# Mutations in a minibinder against Mini-ribonuclease 3

The target was Mini-ribonuclease 3 from Clostridia.

Target sequence: MAAGLNDYLNDRFGIEGKDIRTYSPLTLAYIGDAIFDVIIRSILVNKGNTAVNNLHKRASQVVKAQTQAAFVKVLMDDLTEEEADYYRRGRNSKPHTKAKNATTMDYLEATGFEAVIGFLYLTDNMDRACELVAKGIERLELDILK

Starting binder: NEEEYEKILEKYMDLALDGLDKAEKGDEEGEKEYEYYVDKLASLVEEFAPGMSEESVEKYGIHAYLLSRR

This is the structural model for those sequences.
């Protein structure tokens, strides 16, 4: 089924979508955070295991800012011009922060990554969002698809 | 005024990130600092909201949320 969750929800609840350009970068990152989390948790839940694994711990290691920043690093050349623009808008959403350390940079990079995911979700492009996530998982050699 | 509120919120964001940086280096006090400043940031956004534009309230509210997710 190509129709995504966003389209279904708008129809189900009688919501008229907005022009994607009217969303702030932070609003895009806000929803992107949730969507990326759903993607990762869905993979982990469905791949499940019989061993005593901490599902929360595994999900947290993938969705944390440091890992999301690493996603951006390995995906940068794969982003379309439009996707790269949304990444930059999300990354630059905190204009008064001086980058003091790697952790601060990771936060900004993660916000940029989530803005891309939010953009793709709200424009009903989940095939593309999952393509990017899959490439990132492969290139970072994350052990969640085994 | 709104400018002073935003300056305080930005400071608390920076303090939360400083605590997170320490925590990622294994400093248990850093973890406590991170949690404290993330919570205070969220509370301050609510406290300052009557004196800020809706755009600013949304901006700092989302940052408080995203920081709590790190």
């Amino acid at each position: 089924m190509a129709a995504g969750l966003n389209d279904y929800l708008n129809d189900r609840f009688g919501i008229e979508g907005k022009d994607i350009r009217t969303y702030s970068p932070l609003t895009l990152a806000y929803i992107g955070d949730a969507i990326f989390d759903v993607i990762i948790r869905s993979i982990l839940v469905n791949k499940g295991n019989t061993a005593v694994n901490n599902l929360h711990k595994r999900a947290s290691q993938v969705v944390k800012a440091q890992t999301q920043a690493a996603f951006v690093k390995v995906l940068m050349d794969d982003l379309t011009e439009e996707e790269a623009d949304y990444y930059r808008r999300g990354r630059n959403s905190k204009p008064h922060t001086k980058a003091k350390n790697a952790t601060t940079m990771d936060y900004l990079e993660a916000t940029g990554f989530e803005a891309v995911i939010g953009f793709l979700y709200l424009t009903d492009n989940m095939d593309r969002a999952c393509e990017l996530v899959a490439k990132g998982i492969e290139r970072l050699e994350l052990d969640i698809l085994k | 005024n709104e400018e002073e509120y935003e300056k305080i919120l930005e400071k608390y964001m920076d303090l939360a990130l400083d605590g997170l940086d320490k925590a990622e280096k294994g400093d248990e006090e850093g973890e406590k600092e991170y949690e404290y400043y993330v919570d205070k940031l969220a509370s301050l956004v609510e406290e300052f909201a009557p004196g800020m534009s809706e755009e600013s309230v949304e901006k700092y509210g989302i940052h408080a949320y995203l920081l709590s997710r790190r």

All structures and outcomes here were computed, with a model's scoring of each predicted interface standing in for measurement.

## 1. Lys59 to Met

Mutating Lys59 to Met in binder helix 3 gave a mutant that scored above the starting design and became the template, the design on which further mutations were made. Lysine had rested against target Leu26. Methionine kept that contact and added target Pro95, suggesting that an uncharged chain suited this nonpolar patch. A salt bridge between binder Glu10 and target Lys94 was lost.

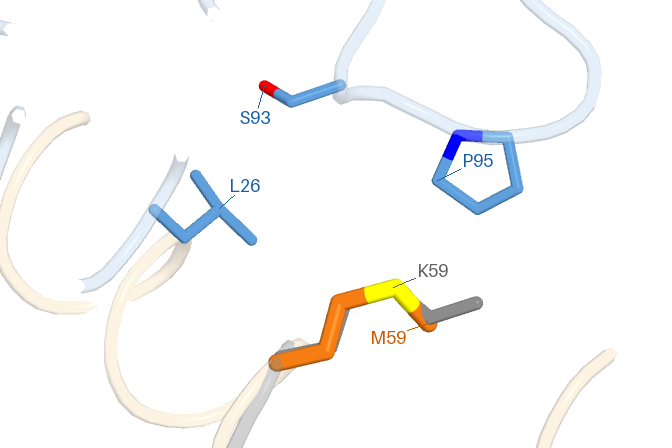
Lys59 (gray) to Met (orange), with target Leu26, Ser93 and Pro95 in blue. Throughout, dashed lines are the polar contacts of just the one model drawn; the discussion ignores those that don't recur across predictions.

## 2. Arg70 to Asn

Arg70 to Asn, at the binder's C-terminus, scored about level with the template and was not kept. Arginine had touched target Ala65 and Tyr107, hydrogen-bonded to Thr111 and paired with Glu114. Asparagine made only a hydrogen bond to the Ala65 backbone, so the salt bridge appeared dispensable.

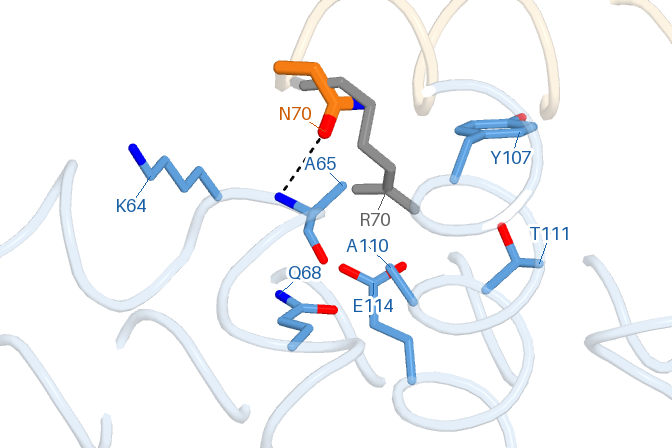
Arg70 to Asn, near target Ala65, Tyr107, Thr111 and Glu114.

## 3. Asp21 to Val

With Asp21 to Val in helix 1, the binder scored far below the template. Aspartate had lain against target Asn101 and Thr103, hydrogen-bonding to the latter. The mutant could not be placed reliably, perhaps because valine offered these polar residues no side-chain partner.

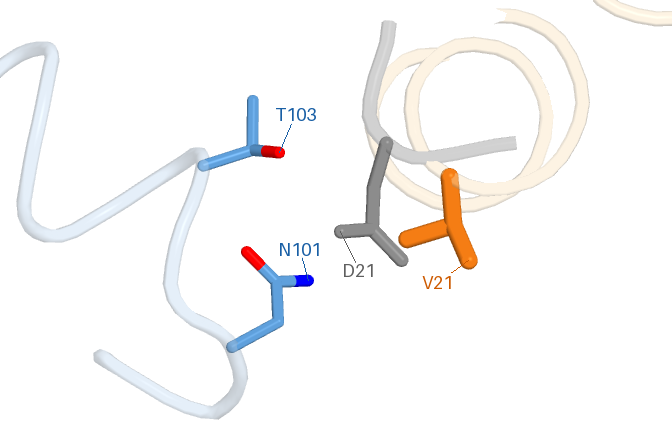
Asp21 to Val, overlaid on the template's pose beside target Asn101 and Thr103.

## 4. Leu66 to Ser

The helix 3 mutation Leu66 to Ser fell far below the template. Leucine had fitted against target Asp33 and Tyr107, and without it the binding mode was uncertain. Small, polar serine probably could not cover the same surface.

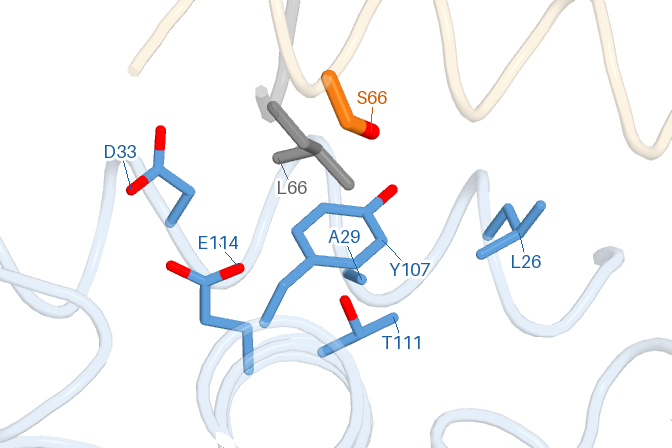
Leu66 to Ser, among target Ala29, Asp33 and Tyr107.

## 5. Tyr60 to Ile

Changing Tyr60 to Ile in helix 3 put the mutant far below the template. The tyrosine had leaned on target Pro95, and aromatic rings often pair well with proline. Branched isoleucine lacks that flat face, which may explain why no dependable complex emerged.

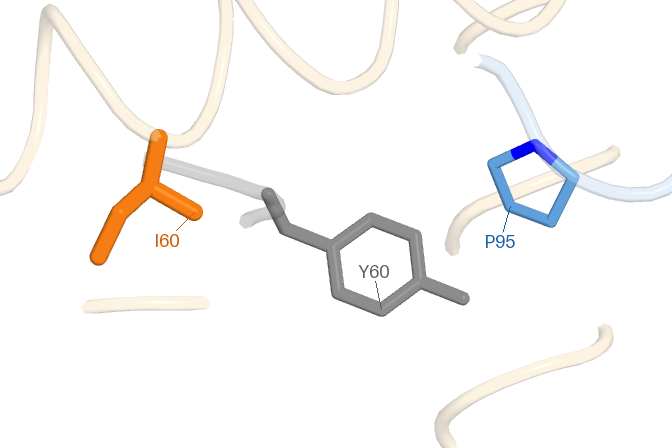
Tyr60 to Ile, superimposed on the template's pose near target Pro95.

## 6. Glu24 to Asp

Glu24 to Asp, in helix 1, scored far below the template. Glutamate had hydrogen-bonded to target Thr103 while lying near the like-charged Asp106. The shorter acid may have held its charge less favorably, but the mutant's placement was too uncertain to tell.

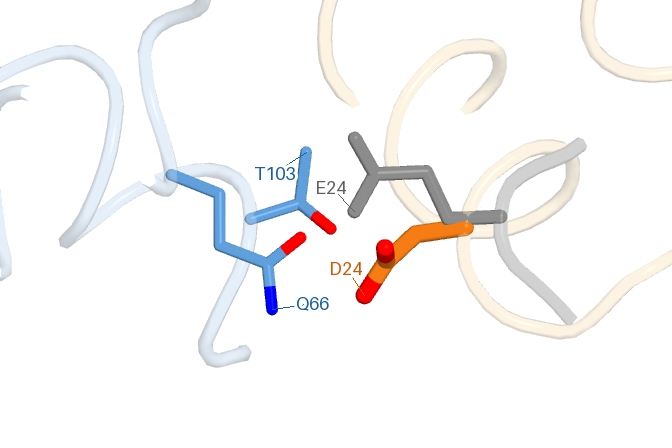
Glu24 to Asp, laid onto the template's pose with target Gln66 and Thr103.

## 7. Met13 to Phe and Glu24 to Asn

A double mutant in helix 1, Met13 to Phe with Glu24 to Asn, scored above the template and replaced it. Where methionine had touched target Lys94, phenylalanine met Pro95, Thr97 and Tyr107. Binder Asn24 kept the hydrogen bond to target Thr103 without placing a negative charge near Asp106.

Elsewhere, binder Asp14 exchanged its salt bridge with target Lys94 for hydrogen bonds to Thr97 and the Lys98 backbone, and binder Glu58 gained one to target Ser24. Broader packing and reduced repulsion were both plausible benefits, but neither mutation was tested alone.

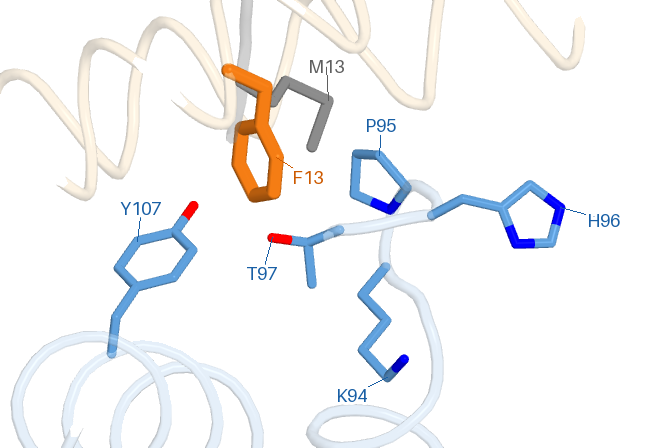
Met13 to Phe, with target Lys94, Pro95, Thr97 and Tyr107.

## 8. Arg70 to Ile

The terminal mutation Arg70 to Ile scored below the template. Isoleucine still touched target Ala65 and Tyr107 but could not pair with Glu114. Binder Phe13 also traded target Pro95 and Thr97 for Lys94, and binder Asp14 lost its bond to Thr97. Since asparagine had been tolerated without the salt bridge, the cost more likely came from lost polarity or these distant rearrangements.

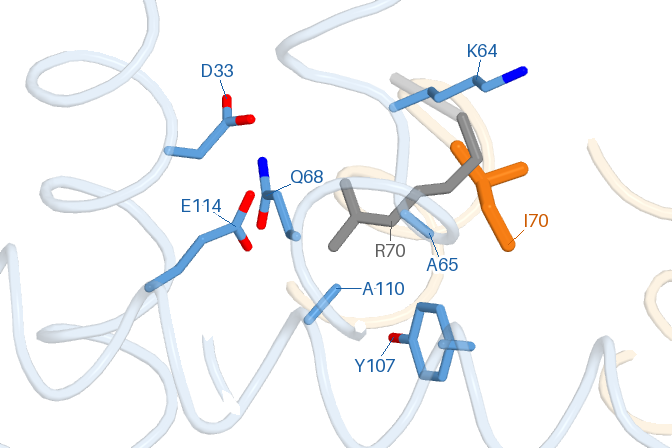
Arg70 to Ile, beside target Ala65, Tyr107 and Glu114.

## 9. Glu58 to Tyr and Leu67 to Phe

Together, Glu58 to Tyr and Leu67 to Phe in helix 3 scored far below the template. Glutamate had hydrogen-bonded to target Ser24 and Thr27, while leucine had contacted target Tyr107. The mutant found no convincing position. Either bulky ring might have fitted poorly, and their effects could not be separated.

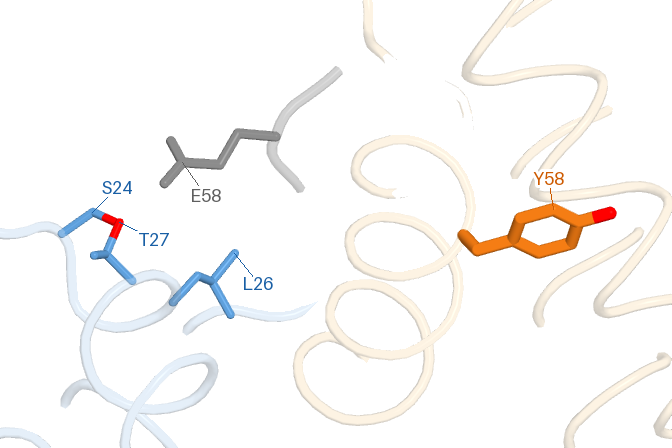
Glu58 to Tyr, overlaid on the template's pose near target Ser24, Leu26 and Thr27.

## 10. Leu20 to Thr and His63 to Trp

Pairing Leu20 to Thr in helix 1 with His63 to Trp in helix 3 left the binder far below the template. Threonine preserved leucine's contact with target Thr103. Tryptophan stayed against target Leu26, Lys94 and Pro95, but lost histidine's hydrogen bond to the Ser93 backbone, along with its packing and side-chain bond to Tyr107. These losses pointed toward position 63 without clearing position 20.

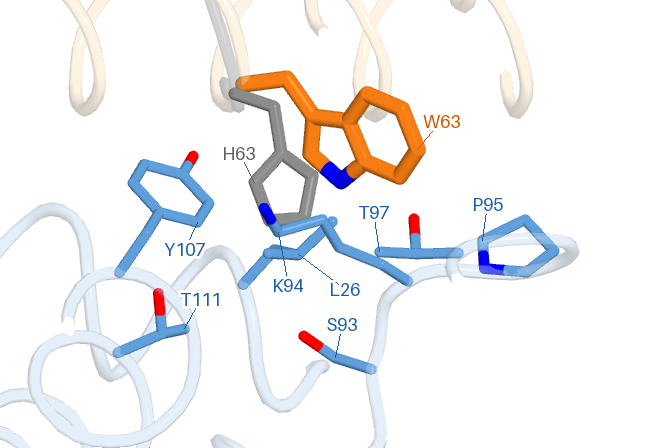
His63 to Trp, among target Leu26, Ser93, Lys94, Pro95 and Tyr107.

## 11. Lys22 to Arg

Lys22 to Arg in helix 1 scored on a par with the template, which was retained. Neither side chain made lasting contact with the target, and the charge was conserved.

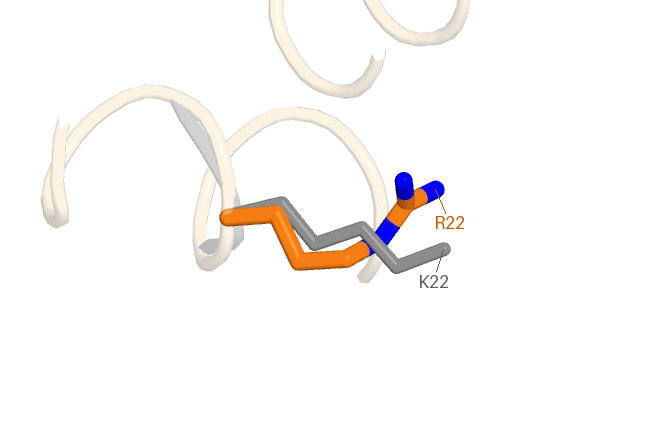
Lys22 to Arg, with no target residue close enough to draw.

## 12. Gly19 to Ala

The helix 1 mutant Gly19 to Ala roughly matched the template and was set aside. Neither residue engaged the target steadily. Alanine generally favors helices, and binder Asp18 gained a hydrogen bond to target Asn101, but no clear benefit followed.

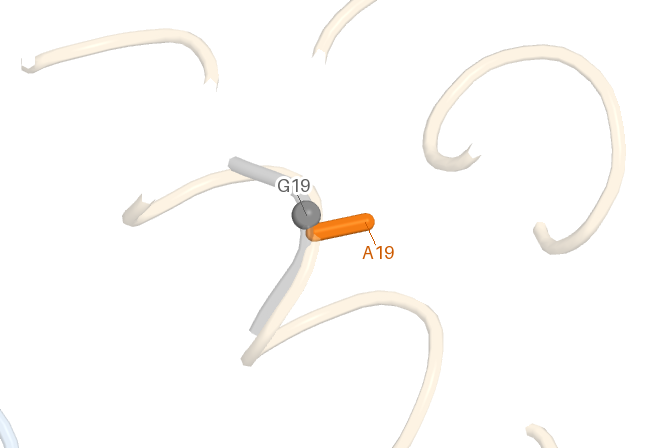
Gly19 to Ala, with no target residue within drawing range.

## 13. Tyr60 to Met

Tyr60 to Met in helix 3 scored far below the template. Methionine did not maintain tyrosine's contact with target Pro95, and the binder shifted. Binder Glu10 left target His96, while binder Phe13 and Asp14 lost interactions with target Thr97. The tyrosine thus seemed to help position both helices against this target loop.

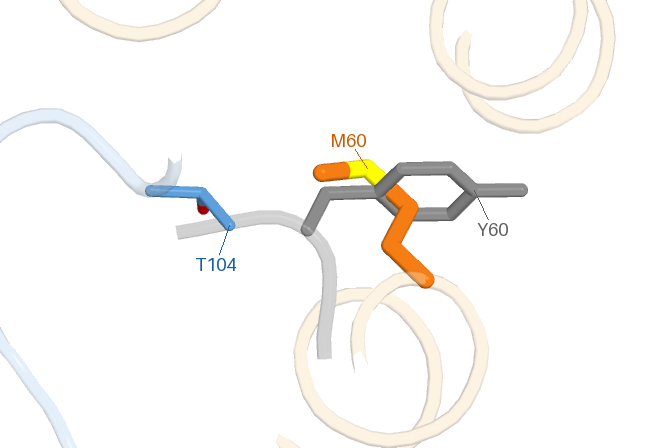
Tyr60 to Met, with the earlier binder laid onto the new pose near target Thr104.

## 14. Asp14 to Asn

Mutating Asp14 to Asn in helix 1 lifted the score above the template's, and this mutant became the new template. Aspartate had hydrogen-bonded to target Thr97 and the Lys98 backbone. Asparagine bonded to the backbones of both His96 and Lys98 while nestling against Thr97 and Lys98. An amide can donate as well as accept hydrogen bonds, which probably suited the loop's exposed main chain.

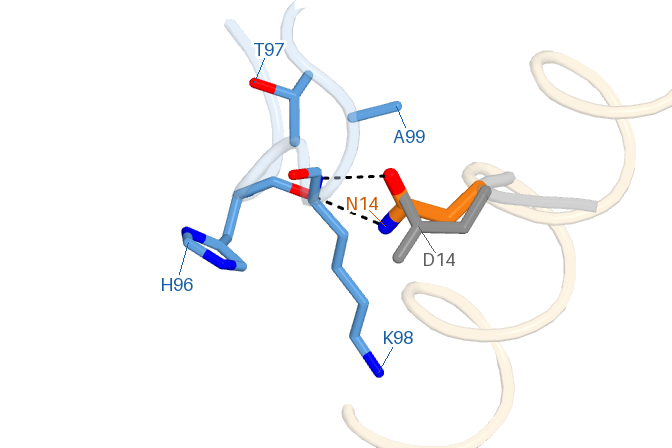
Asp14 to Asn, alongside target His96, Thr97, Lys98 and Ala99.

## 15. Tyr60 to His

With Tyr60 to His in helix 3, the score dropped far below the template's. Histidine only grazed target Pro95, and binder Asn14 lost both bonds to the target backbone. A smaller, more polar ring apparently could not supply tyrosine's support.

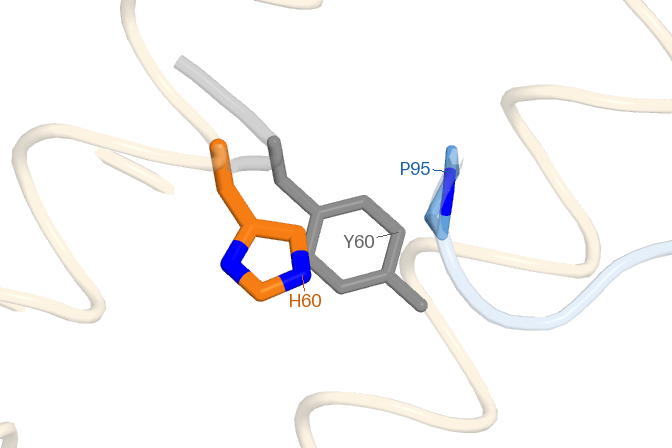
Tyr60 to His, next to target Pro95.

## 16. His63 to Gln

His63 to Gln, in helix 3, came in far below the template. Glutamine retained contact with target Leu26 and Lys94 but lost the packing against Pro95 and Tyr107 and the hydrogen bonds to Ser93 and Tyr107. Binder Met59 also parted from target Ser93 and Pro95. Polarity alone seemed insufficient, suggesting that histidine's compact ring mattered.

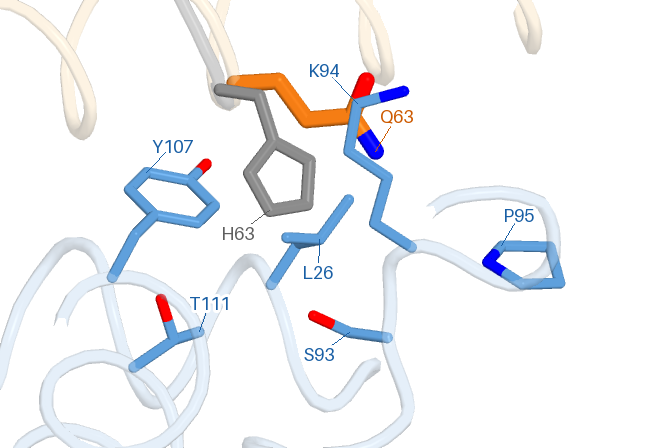
His63 to Gln, with target Leu26, Ser93, Lys94, Pro95 and Tyr107.

## 17. Phe13 to Tyr

Phe13 to Tyr in helix 1 scored about even with the template, so phenylalanine stayed. Both rings touched target Pro95 and Thr97. Tyrosine added a hydrogen bond to Thr97 but gave up contact with target Tyr107, changes that may have offset each other.

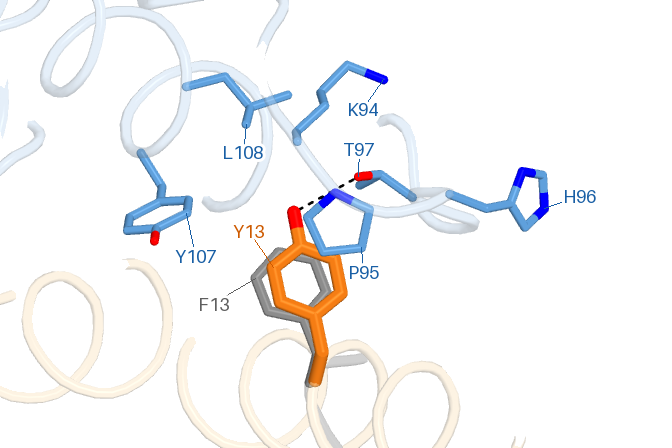
Phe13 to Tyr, near target Pro95, Thr97 and Tyr107.

## 18. Glu58 to Asp

Shortening Glu58 to Asp in helix 3 sent the score far below the template's. Glutamate had bridged target Ser24 and Thr27, whereas the mutant yielded no trustworthy arrangement. With charge unchanged, inadequate reach was the likely cause.

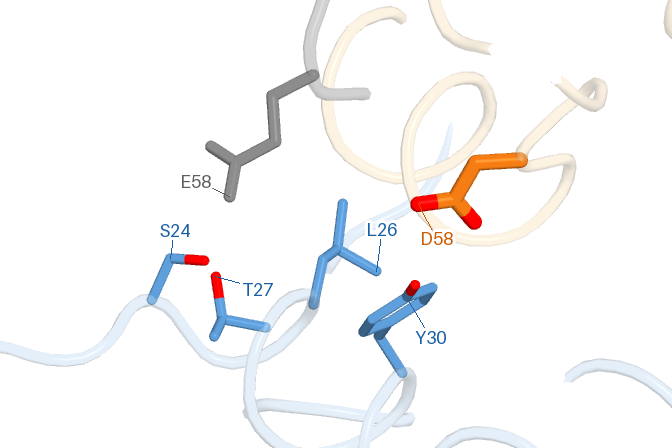
Glu58 to Asp, superimposed on the template's pose beside target Ser24 and Thr27.

## 19. Glu10 to Tyr

The helix 1 mutation Glu10 to Tyr scored far below the template. Both residues lay against target His96, so the local contact did not explain the result. Binder Asn14, however, lost its bonds to the target His96 and Lys98 backbones, hinting that the ring disturbed its neighbor.

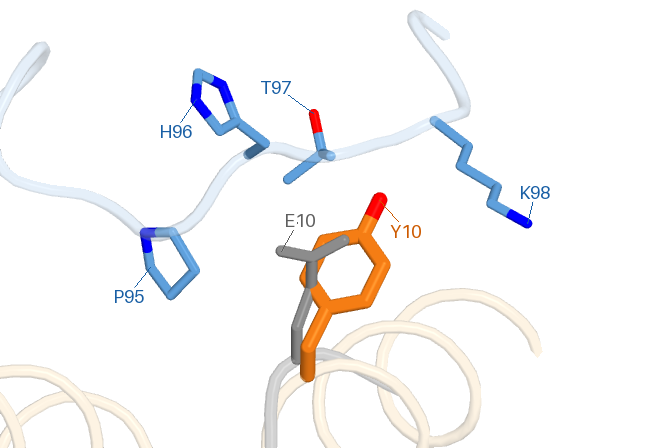
Glu10 to Tyr, with target Pro95, His96, Thr97 and Lys98.

## The final design

The best design carried Met13 to Phe, Asp14 to Asn, Glu24 to Asn and Lys59 to Met. It scored far above the start, with a confidently predicted interface.

Final binder: NEEEYEKILEKYFNLALDGLDKANKGDEEGEKEYEYYVDKLASLVEEFAPGMSEESVEMYGIHAYLLSRR

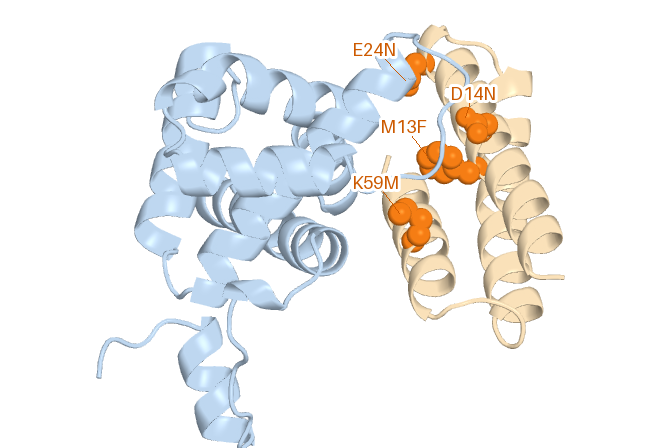
The final complex, with the target pale blue, the binder pale orange and the mutated side chains as orange spheres.

The predictions favored a binder that held the target's Ser93 to Lys98 loop with two helices. Around target Pro95, they preferred Phe or Tyr at binder position 13, methionine at 59, tyrosine at 60 and histidine at 63, with an amide at 14 to meet the loop backbone. Binder Leu17, Leu66 and Leu67 covered target Tyr107. Polar contacts called for glutamate's reach at binder position 58, toward target Ser24 and Thr27, and hydrogen-bonding side chains at 21 and 24, toward target Thr103. Binder Ile62, Tyr65 and Arg69 met the target's Tyr30, Asp33 and Asp37 patch but were never varied.

The predictions disfavored shortening the acids at binder positions 24 and 58, placing branched nonpolar residues at 21 or 70, introducing serine at 66 or tyrosine at 10, and every tested replacement of Tyr60 or His63.